The target is a bacterial transcription activator effector binding domain-containing protein from Enterococcus: METIRFIRLPKCKAITSGYAYNEEPFQKNGKLELFDSFWSKLDQSRVDNWYSRDYLMYGREQDAMIWYYAVPDDFDQDVSPWEVVELEGGLYACAAANAGSFKDEQQVYGEIKKYIADSERFILDERENHYDLCTVMTPSDAAEALGYSQIEIMVPVRIAEPDSLKK

The starting binder is a nanobody of 115 residues: QVQLQESGGGLVQAGGSLRLSCAVSGITLGFYPAYWYRQAPGKQRELVAIIFNFLFIKYADSAKGRFTISRDNTKNTVYLQMDNLKPEDTAVYYCNAVRKGDSYWGQGTQVTVSS

The two are predicted to dock like this:
Amino acid sequence: METIRFIRLPKCKAITSGYAYNEEPFQKNGKLELFDSFWSKLDQSRVDNWYSRDYLMYGREQDAMIWYYAVPDDFDQDVSPWEVVELEGGLYACAAANAGSFKDEQQVYGEIKKYIADSERFILDERENHYDLCTVMTPSDAAEALGYSQIEIMVPVRIAEPDSLKK
Amino acid sequence: QVQLQESGGGLVQAGGSLRLSCAVSGITLGFYPAYWYRQAPGKQRELVAIIFNFLFIKYADSAKGRFTISRDNTKNTVYLQMDNLKPEDTAVYYCNAVRKGDSYWGQGTQVTVSS
Repeated sequence: METIRFIRLPKCKAITSGYAYNEEPFQKNGKLELFDSFWSKLDQSRVDNWYSRDYLMYGREQDAMIWYYAVPDDFDQDVSPWEVVELEGGLYACAAANAGSFKDEQQVYGEIKKYIADSERFILDERENHYDLCTVMTPSDAAEALGYSQIEIMVPVRIAEPDSLKK
Repeated sequence: QVQLQESGGGLVQAGGSLRLSCAVSGITLGFYPAYWYRQAPGKQRELVAIIFNFLFIKYADSAKGRFTISRDNTKNTVYLQMDNLKPEDTAVYYCNAVRKGDSYWGQGTQVTVSS
């Protein structure tokens, strides 16, 4: 069983797809298909080893997926038709899963959720704009060499307040 | 060459269950979204379910609560579990896989639900 880690994502700039409201966002010319093509090309030209820079989130209030690609703080390029936004960041409970293994992804996600549900220390962060996400862990060149890749599954959490402090 | 082959259709009584399978060859299914559609006689093809990953599984209103999409990457296969079947579910069911904007379809499998 994967060890659950706790990671704080910082406030950062990101290019975003915006919310994909239609039922077929990954079909040809769908919003998320187009965004995937865009950020994947941009990612190929980067030379740094930072690999957790695409965040695919499910916006539960919108009932829609949204994709982000994190960029440096001094980023100022025109990325039309896409937008640059700031992400708040937050605290996440995280574990790795084999990308494309639906069974493994479901198992890991369920274990994170169960750990938080059983925890006295952490609670789910259900505030607006705090969503479950996944991100690519294995860079594309390493994934090609290995024959598999991993994603990080990340669930937003908060530290639970003791009952005495709530009063 | 990408090929999709549906199976598991047939005749079933109302209230019964069927499990459809879509075997995929020529692409690795687990990195790309997969879909089930259906088409009843005289109607347009309609979306039934989508699976991309653990975060993104969606169902048409008519399927919600009764149908479950899943996949098994060791077999490169997508499934549609259909429970509590109704005569209105009678249709040809098609699987669809998408890879980098290219869309691939199976031949379809007939599902017939009798009263």

Numbering is sequential along each chain, with no antibody scheme. The site on the target includes the Glu23–Lys28 loop, strand residues such as Leu56, Met65 and Cys134, helices bearing Glu33–Ser40 and Phe102–Tyr109, and loops around Ala99 and Ser149. All structures and binding effects here are computed, and none has been measured in a laboratory.

The first variant pairs P33K in CDR1 with K100G in CDR3. Neither original residue has known contacts, because the starting design cannot be placed reliably on the target. The variant ranks lower, leaving the start as the working design. Its placement is also uncertain, so no contact explains the drop.

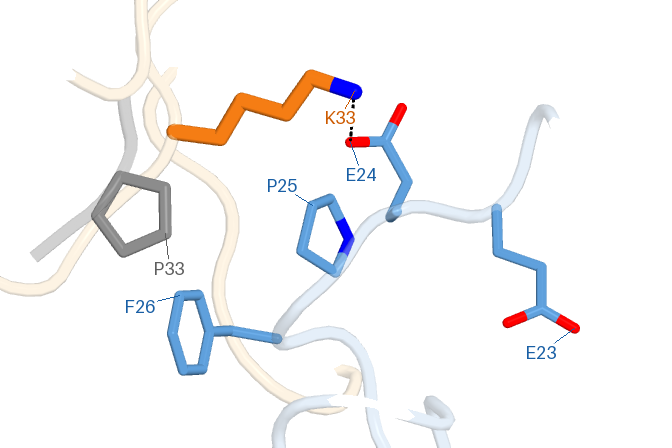
P33K near the target's Glu23–Phe26, with the old side chain gray, the new one orange and target residues blue. Throughout, dashed lines are the polar contacts of just the one model drawn; the description keeps to bonds found in a majority of the models.

L55F in CDR2 and G101N in CDR3 likewise replace residues with no assignable partners. The pair is predicted to be beneficial and is kept. A pose now emerges, with Phe55 against the target's Leu56, Tyr58, Met65, Leu133 and Cys134, while Asn101 hydrogen-bonds to the target's Asn29 and, through its backbone, Glu33. Either the hydrophobic contact or the polar anchor could be responsible.

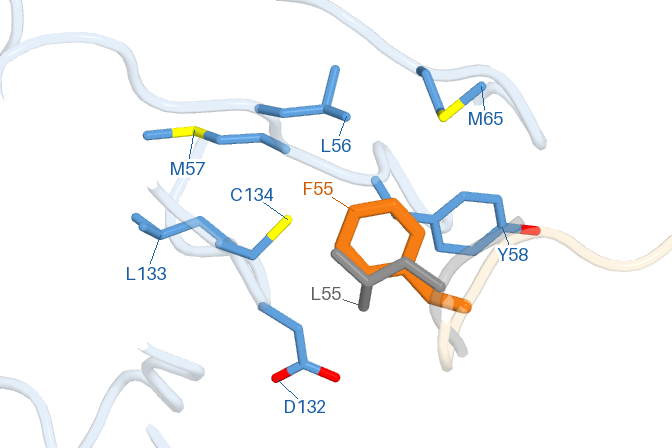
L55F beside the target's Leu56, Tyr58, Met65, Leu133 and Cys134.

Next, G30S changes a CDR1 glycine that grazes the target's Ala99, Gly100 and Ser149, and N101G removes the asparagine bonded to its Asn29. This variant ranks lower and has no dependable pose. The asparagine may help hold this particular arrangement, though the serine's effect cannot be separated out.

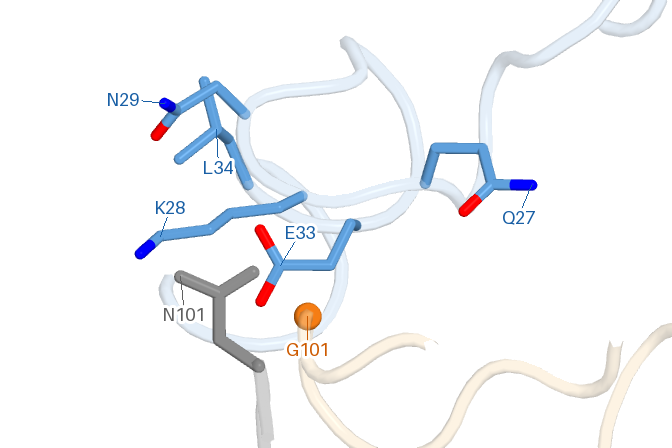
N101G near the target's Lys28, Asn29 and Glu33.

G30P alters the same lightly touching glycine, while F55L restores leucine against the target's Leu56, Met65 and neighbouring strand residues. The result ranks higher and becomes the working design. Pro30 rests on the target's Ser149, and Leu55 contacts its Met65 and Asp132–Cys134. The binder's Phe56 gains the target's Phe26, while Phe52 leaves Met65. Proline may steady CDR1, and the strand patch apparently does not require a ring at 55.

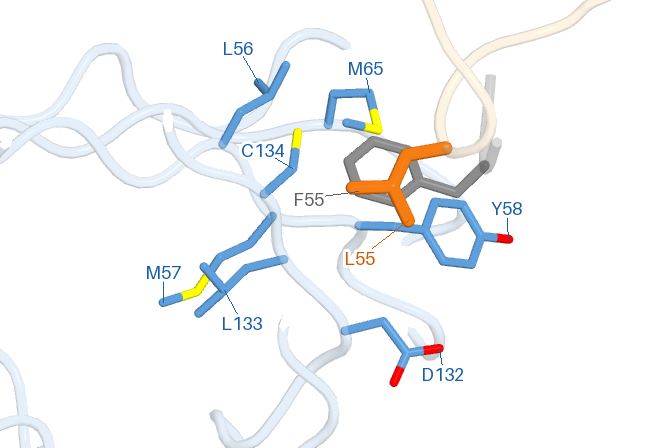
F55L against the target's Met65, Asp132, Leu133 and Cys134.

P30D puts a charge where proline meets the target's Ser149, and N101G strips the side chain lying along its Lys28, Asn29 and Glu33. Together they are predicted to be strongly deleterious. With no credible pose left, I cannot distinguish a poorly accommodated carboxylate from the loss of the asparagine's bonds.

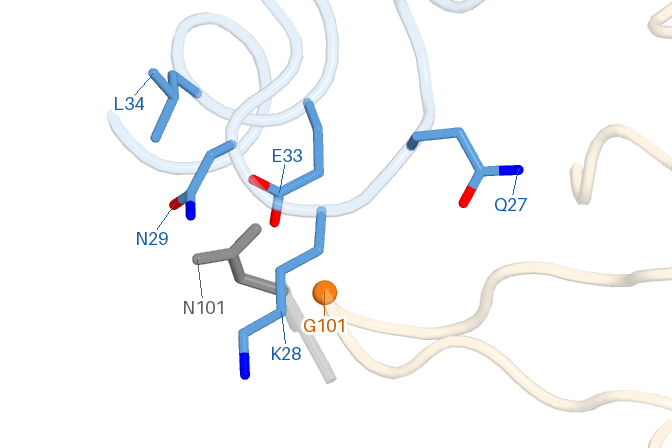
N101G alongside the target's Gln27, Lys28, Asn29 and Glu33.

P30S, F31N, F52A and N53W come as a set. In CDR1, Pro30 touches the target's Ser149 and Phe31 its Ala99, Val136 and Ile151. In CDR2, Phe52 contacts the target's Phe26 and Leu56, while Asn53 only brushes Leu56, Glu105 and Cys134. The variant ranks higher, and all four edits go forward.

The pose shifts. Ser30 hydrogen-bonds to the target backbone at Ala99 and Ser149, and Asn31 also bonds to Ser149. Ala52 keeps the target's Phe26, and Trp53 spans Phe26, Leu56 and Ala99. The binder's Phe54 now occupies the strand patch, with Leu55 against the Phe102–Tyr109 helix. Plausibly, shrinking 52 makes room for tryptophan while the polar CDR1 residues suit exposed backbone, but no edit can take sole credit.

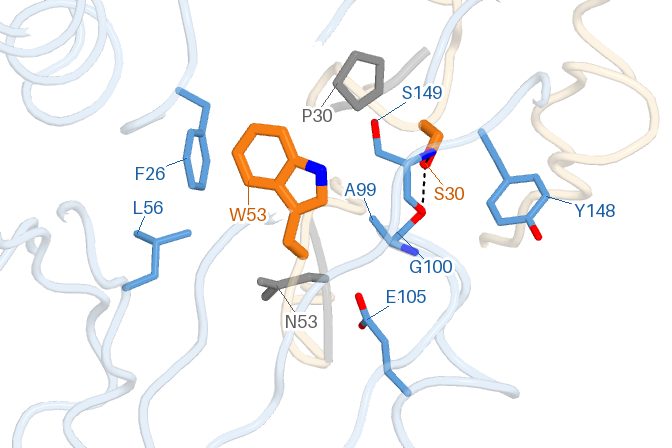
N53W and P30S among the target's Phe26, Leu56, Ala99, Tyr148 and Ser149.

N31L replaces the asparagine bonded to the target's Ser149, and L55W enlarges the leucine lying on its Phe102, Glu105, Gln106 and Tyr109. The combination ranks lower. Leu31 reaches the target's Ala143 and Glu144 but cannot make the hydrogen bond, and Trp55 trades Gln106 for Ile153. The binder's Thr28 and Ser30 both lose the target's Tyr148, so the added bulk may be unseating CDR1.

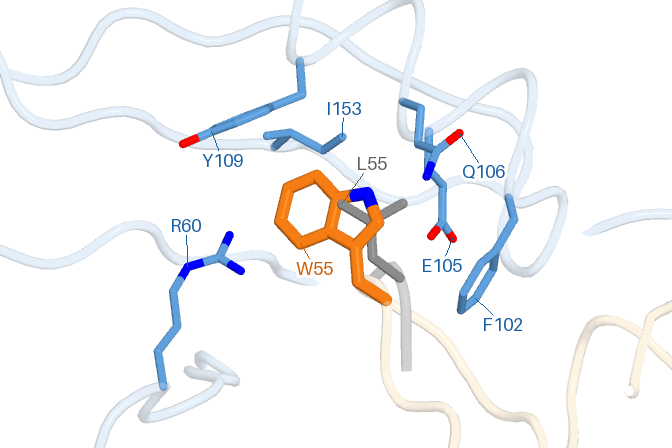
L55W beside the target's Phe102, Glu105, Tyr109 and Ile153.

Another variant combines L55I, F56L, I57E and V98L. Leu55 sits on the target's Phe102–Tyr109 helix, Phe56 on its Phe26 and Met65, Ile57 on Phe102, and Val98 on Gln27. It ranks far lower and cannot be docked with confidence. Putting a carboxylate against an aromatic ring while reshaping the neighbouring hydrophobic side chains could account for that, though no single cause is isolated.

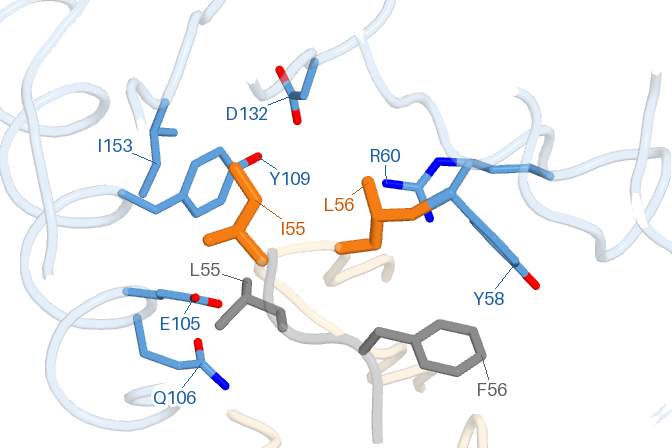
L55I and F56L near the target's Tyr58, Glu105, Gln106 and Tyr109.

W53A removes the indole spanning the target's Phe26, Leu56 and Ala99, and N96H changes a CDR3 residue hydrogen-bonded to its Gln27. The prediction is strongly deleterious. His96 preserves that bond, whereas Ala53 makes only glancing contact with the target's Gly100 and Glu105. The binder's Asn31, Tyr35 and Tyr37 lose contacts too. The space vacated by tryptophan is the likelier problem.

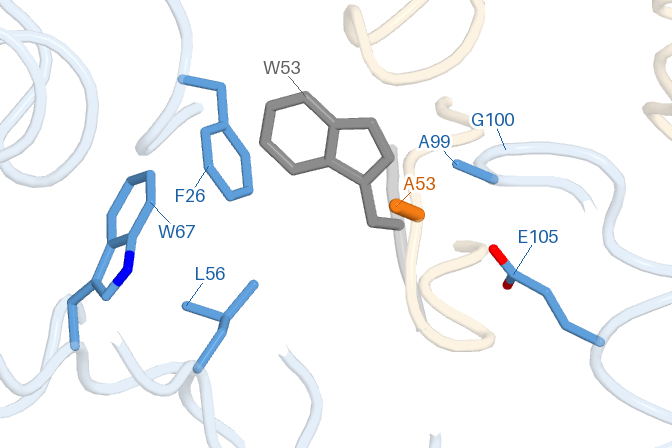
W53A amid the target's Phe26, Leu56, Trp67 and Ala99.

K100R swaps a lysine that contacts the target's Asp36 and hydrogen-bonds to Ser40. It comes with N101G, at a residue that in this pose offers only a backbone bond to the target's Glu33. The variant ranks lower. Gly101 retains that bond, but Arg100 merely skims the helix, and the binder's Arg99 loses its salt bridge to the target's Asp36. Arginine seems to fit poorly at 100 despite conserving the charge.

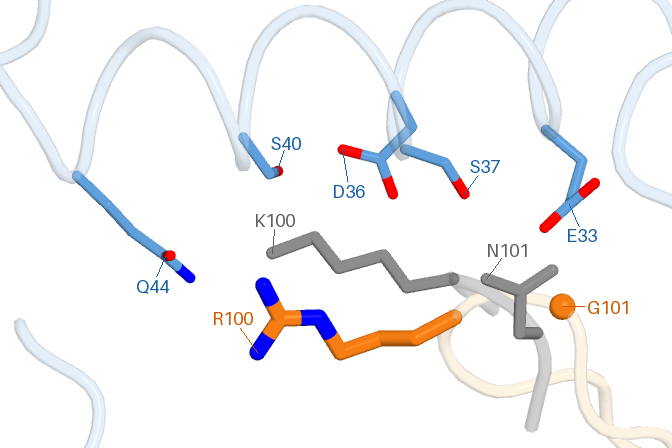
K100R and N101G along the target's Glu33, Asp36, Ser37, Ser40 and Gln44.

S30P, A52L, N96P and R99K are tried together. Ser30 bonds to the target backbone at Ala99 and Ser149, Ala52 touches the target's Phe26, Asn96 bonds to its Gln27, and Arg99 pairs with Asp36. The set is predicted to be deleterious. In the shifted pose, both prolines forfeit the hydrogen bonds and Lys99 forms no salt bridge. Leu52 adds the target's Met65, but Trp53 leaves Phe26 and Leu56, suggesting that large residues at 52 and 53 compete for space.

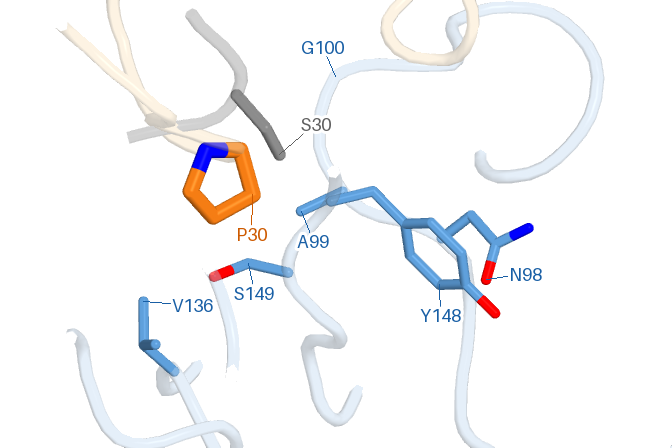
S30P near the target's Ala99, Tyr148 and Ser149.

Then come N31D, I50S, I51Q and F54L. Asn31 bonds to the target's Ser149, Ile50 grazes its Glu23, and Ile51 its Gly100 and Phe102. Phe54 nestles among the target's Met65, Asp132–Cys134 and Ile153. This variant ranks much lower, and its pose is unresolved. Losing the well-surrounded ring is one possible cause, and making two isoleucines polar might also unsettle CDR2 itself.

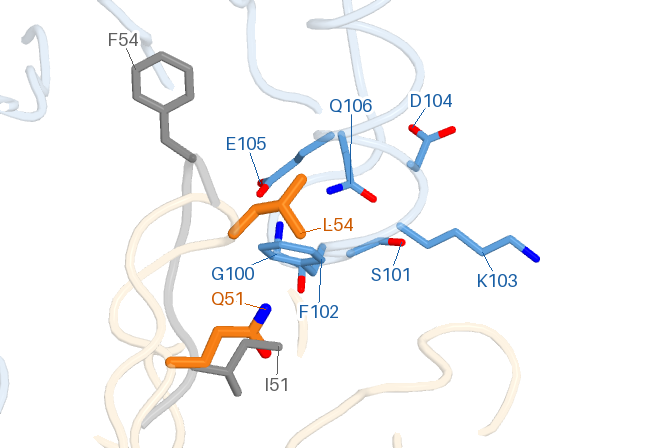
F54L and I51Q, laid onto the earlier design's pose, near the target's Gly100–Gln106.

W53N puts asparagine back in place of the tryptophan on the target's Phe26, Leu56 and Ala99, while R99K changes the arginine paired with its Asp36. The pair is predicted to be highly deleterious, and no trustworthy pose remains. This fits the earlier alanine result at 53: with Ala52 next door, a small residue probably leaves too much hydrophobic surface uncovered. A lost salt bridge may add to the cost.

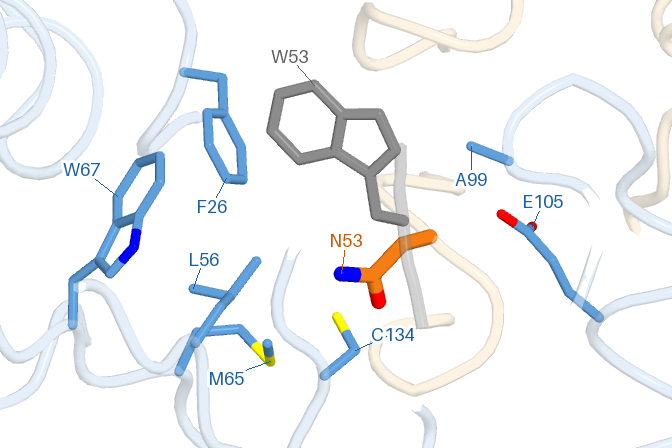
W53N facing the target's Phe26, Leu56, Met65, Trp67 and Ala99.

Y35I replaces a tyrosine that lies against the target's Phe26 and Gln27 and hydrogen-bonds to their backbone. N101G accompanies it, at the residue whose backbone bonds to the target's Glu33. The variant ranks higher and takes over as the working design. Ile35 touches only the target's Gln27, Ile50 gains Phe26, and Gly101 adds a backbone bond to Ser37. Smaller side chains may let the binder settle closer, but Tyr37 and Asn96 also lose hydrogen bonds, so the contacts explain the gain only partly.

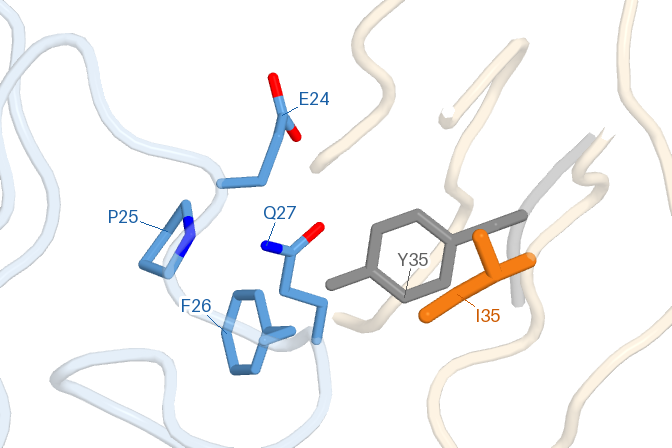
Y35I beside the target's Glu24, Pro25, Phe26 and Gln27.

P33A, I50L and F56V alter residues that all touch the target's Phe26, with Phe56 also covering its Pro25 and Met65. G101A adds a methyl group where the binder's backbone bonds to the target's Glu33 and Ser37. The variant ranks far lower, with no convincing placement. Thinning the enclosure around Phe26 is a plausible cause, although crowding at 101 could contribute.

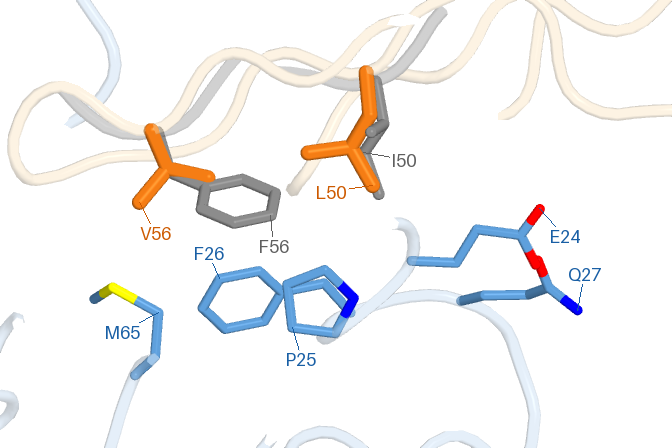
F56V and I50L around the target's Pro25, Phe26 and Met65.

The best design overall is the one produced by Y35I with N101G. It ranks far higher than the start and has a confidently predicted interface. Its net edits are G30S, F31N, Y35I, F52A and N53W, with positions 55 and 101 back at their original residues.

Its sequence is: QVQLQESGGGLVQAGGSLRLSCAVSGITLSNYPAIWYRQAPGKQRELVAIIAWFLFIKYADSAKGRFTISRDNTKNTVYLQMDNLKPEDTAVYYCNAVRKGDSYWGQGTQVTVSS

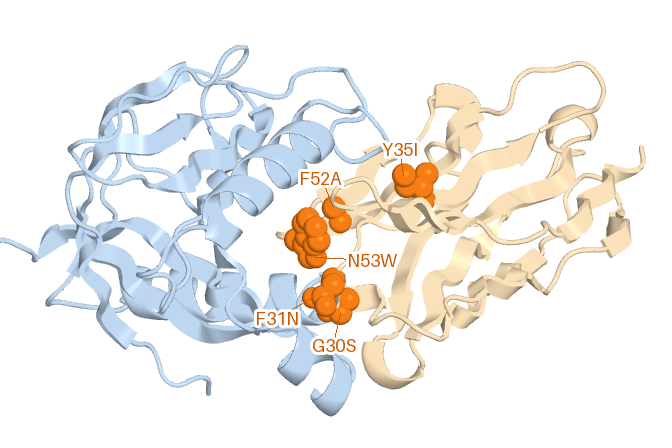
The whole final complex, target pale blue and binder pale orange, with side chains that differ from the start as orange spheres.

For this target, the predictions favor a hydrophobic centre built mainly from CDR2. The binder's Pro33, Ile50, Ala52, Trp53 and Phe56 enclose the target's Phe26, with a small residue at 52 beside a large aromatic at 53. Phe54 covers the target's strand patch around Met65 and Cys134, while the aliphatic Leu55 and Ile57 meet its Phe102 helix. Isoleucine suffices at binder position 35.

At the edges, the predictions favor small, neutral hydrogen-bonding residues at 30 and 31 for the target's Ser149 loop. In CDR3 they favor Arg99 for the target's Asp36, Lys100 for its Ser40, and a backbone at 101 within reach of Glu33 and Ser37, for which glycine is enough. Because edits always came in groups, the cautions are inferences: avoid shrinking 53, 54 or 56, adding bulk at 52 beside the tryptophan, making CDR2's isoleucines polar, placing acids at 30 or 31, or treating lysine and arginine as interchangeable.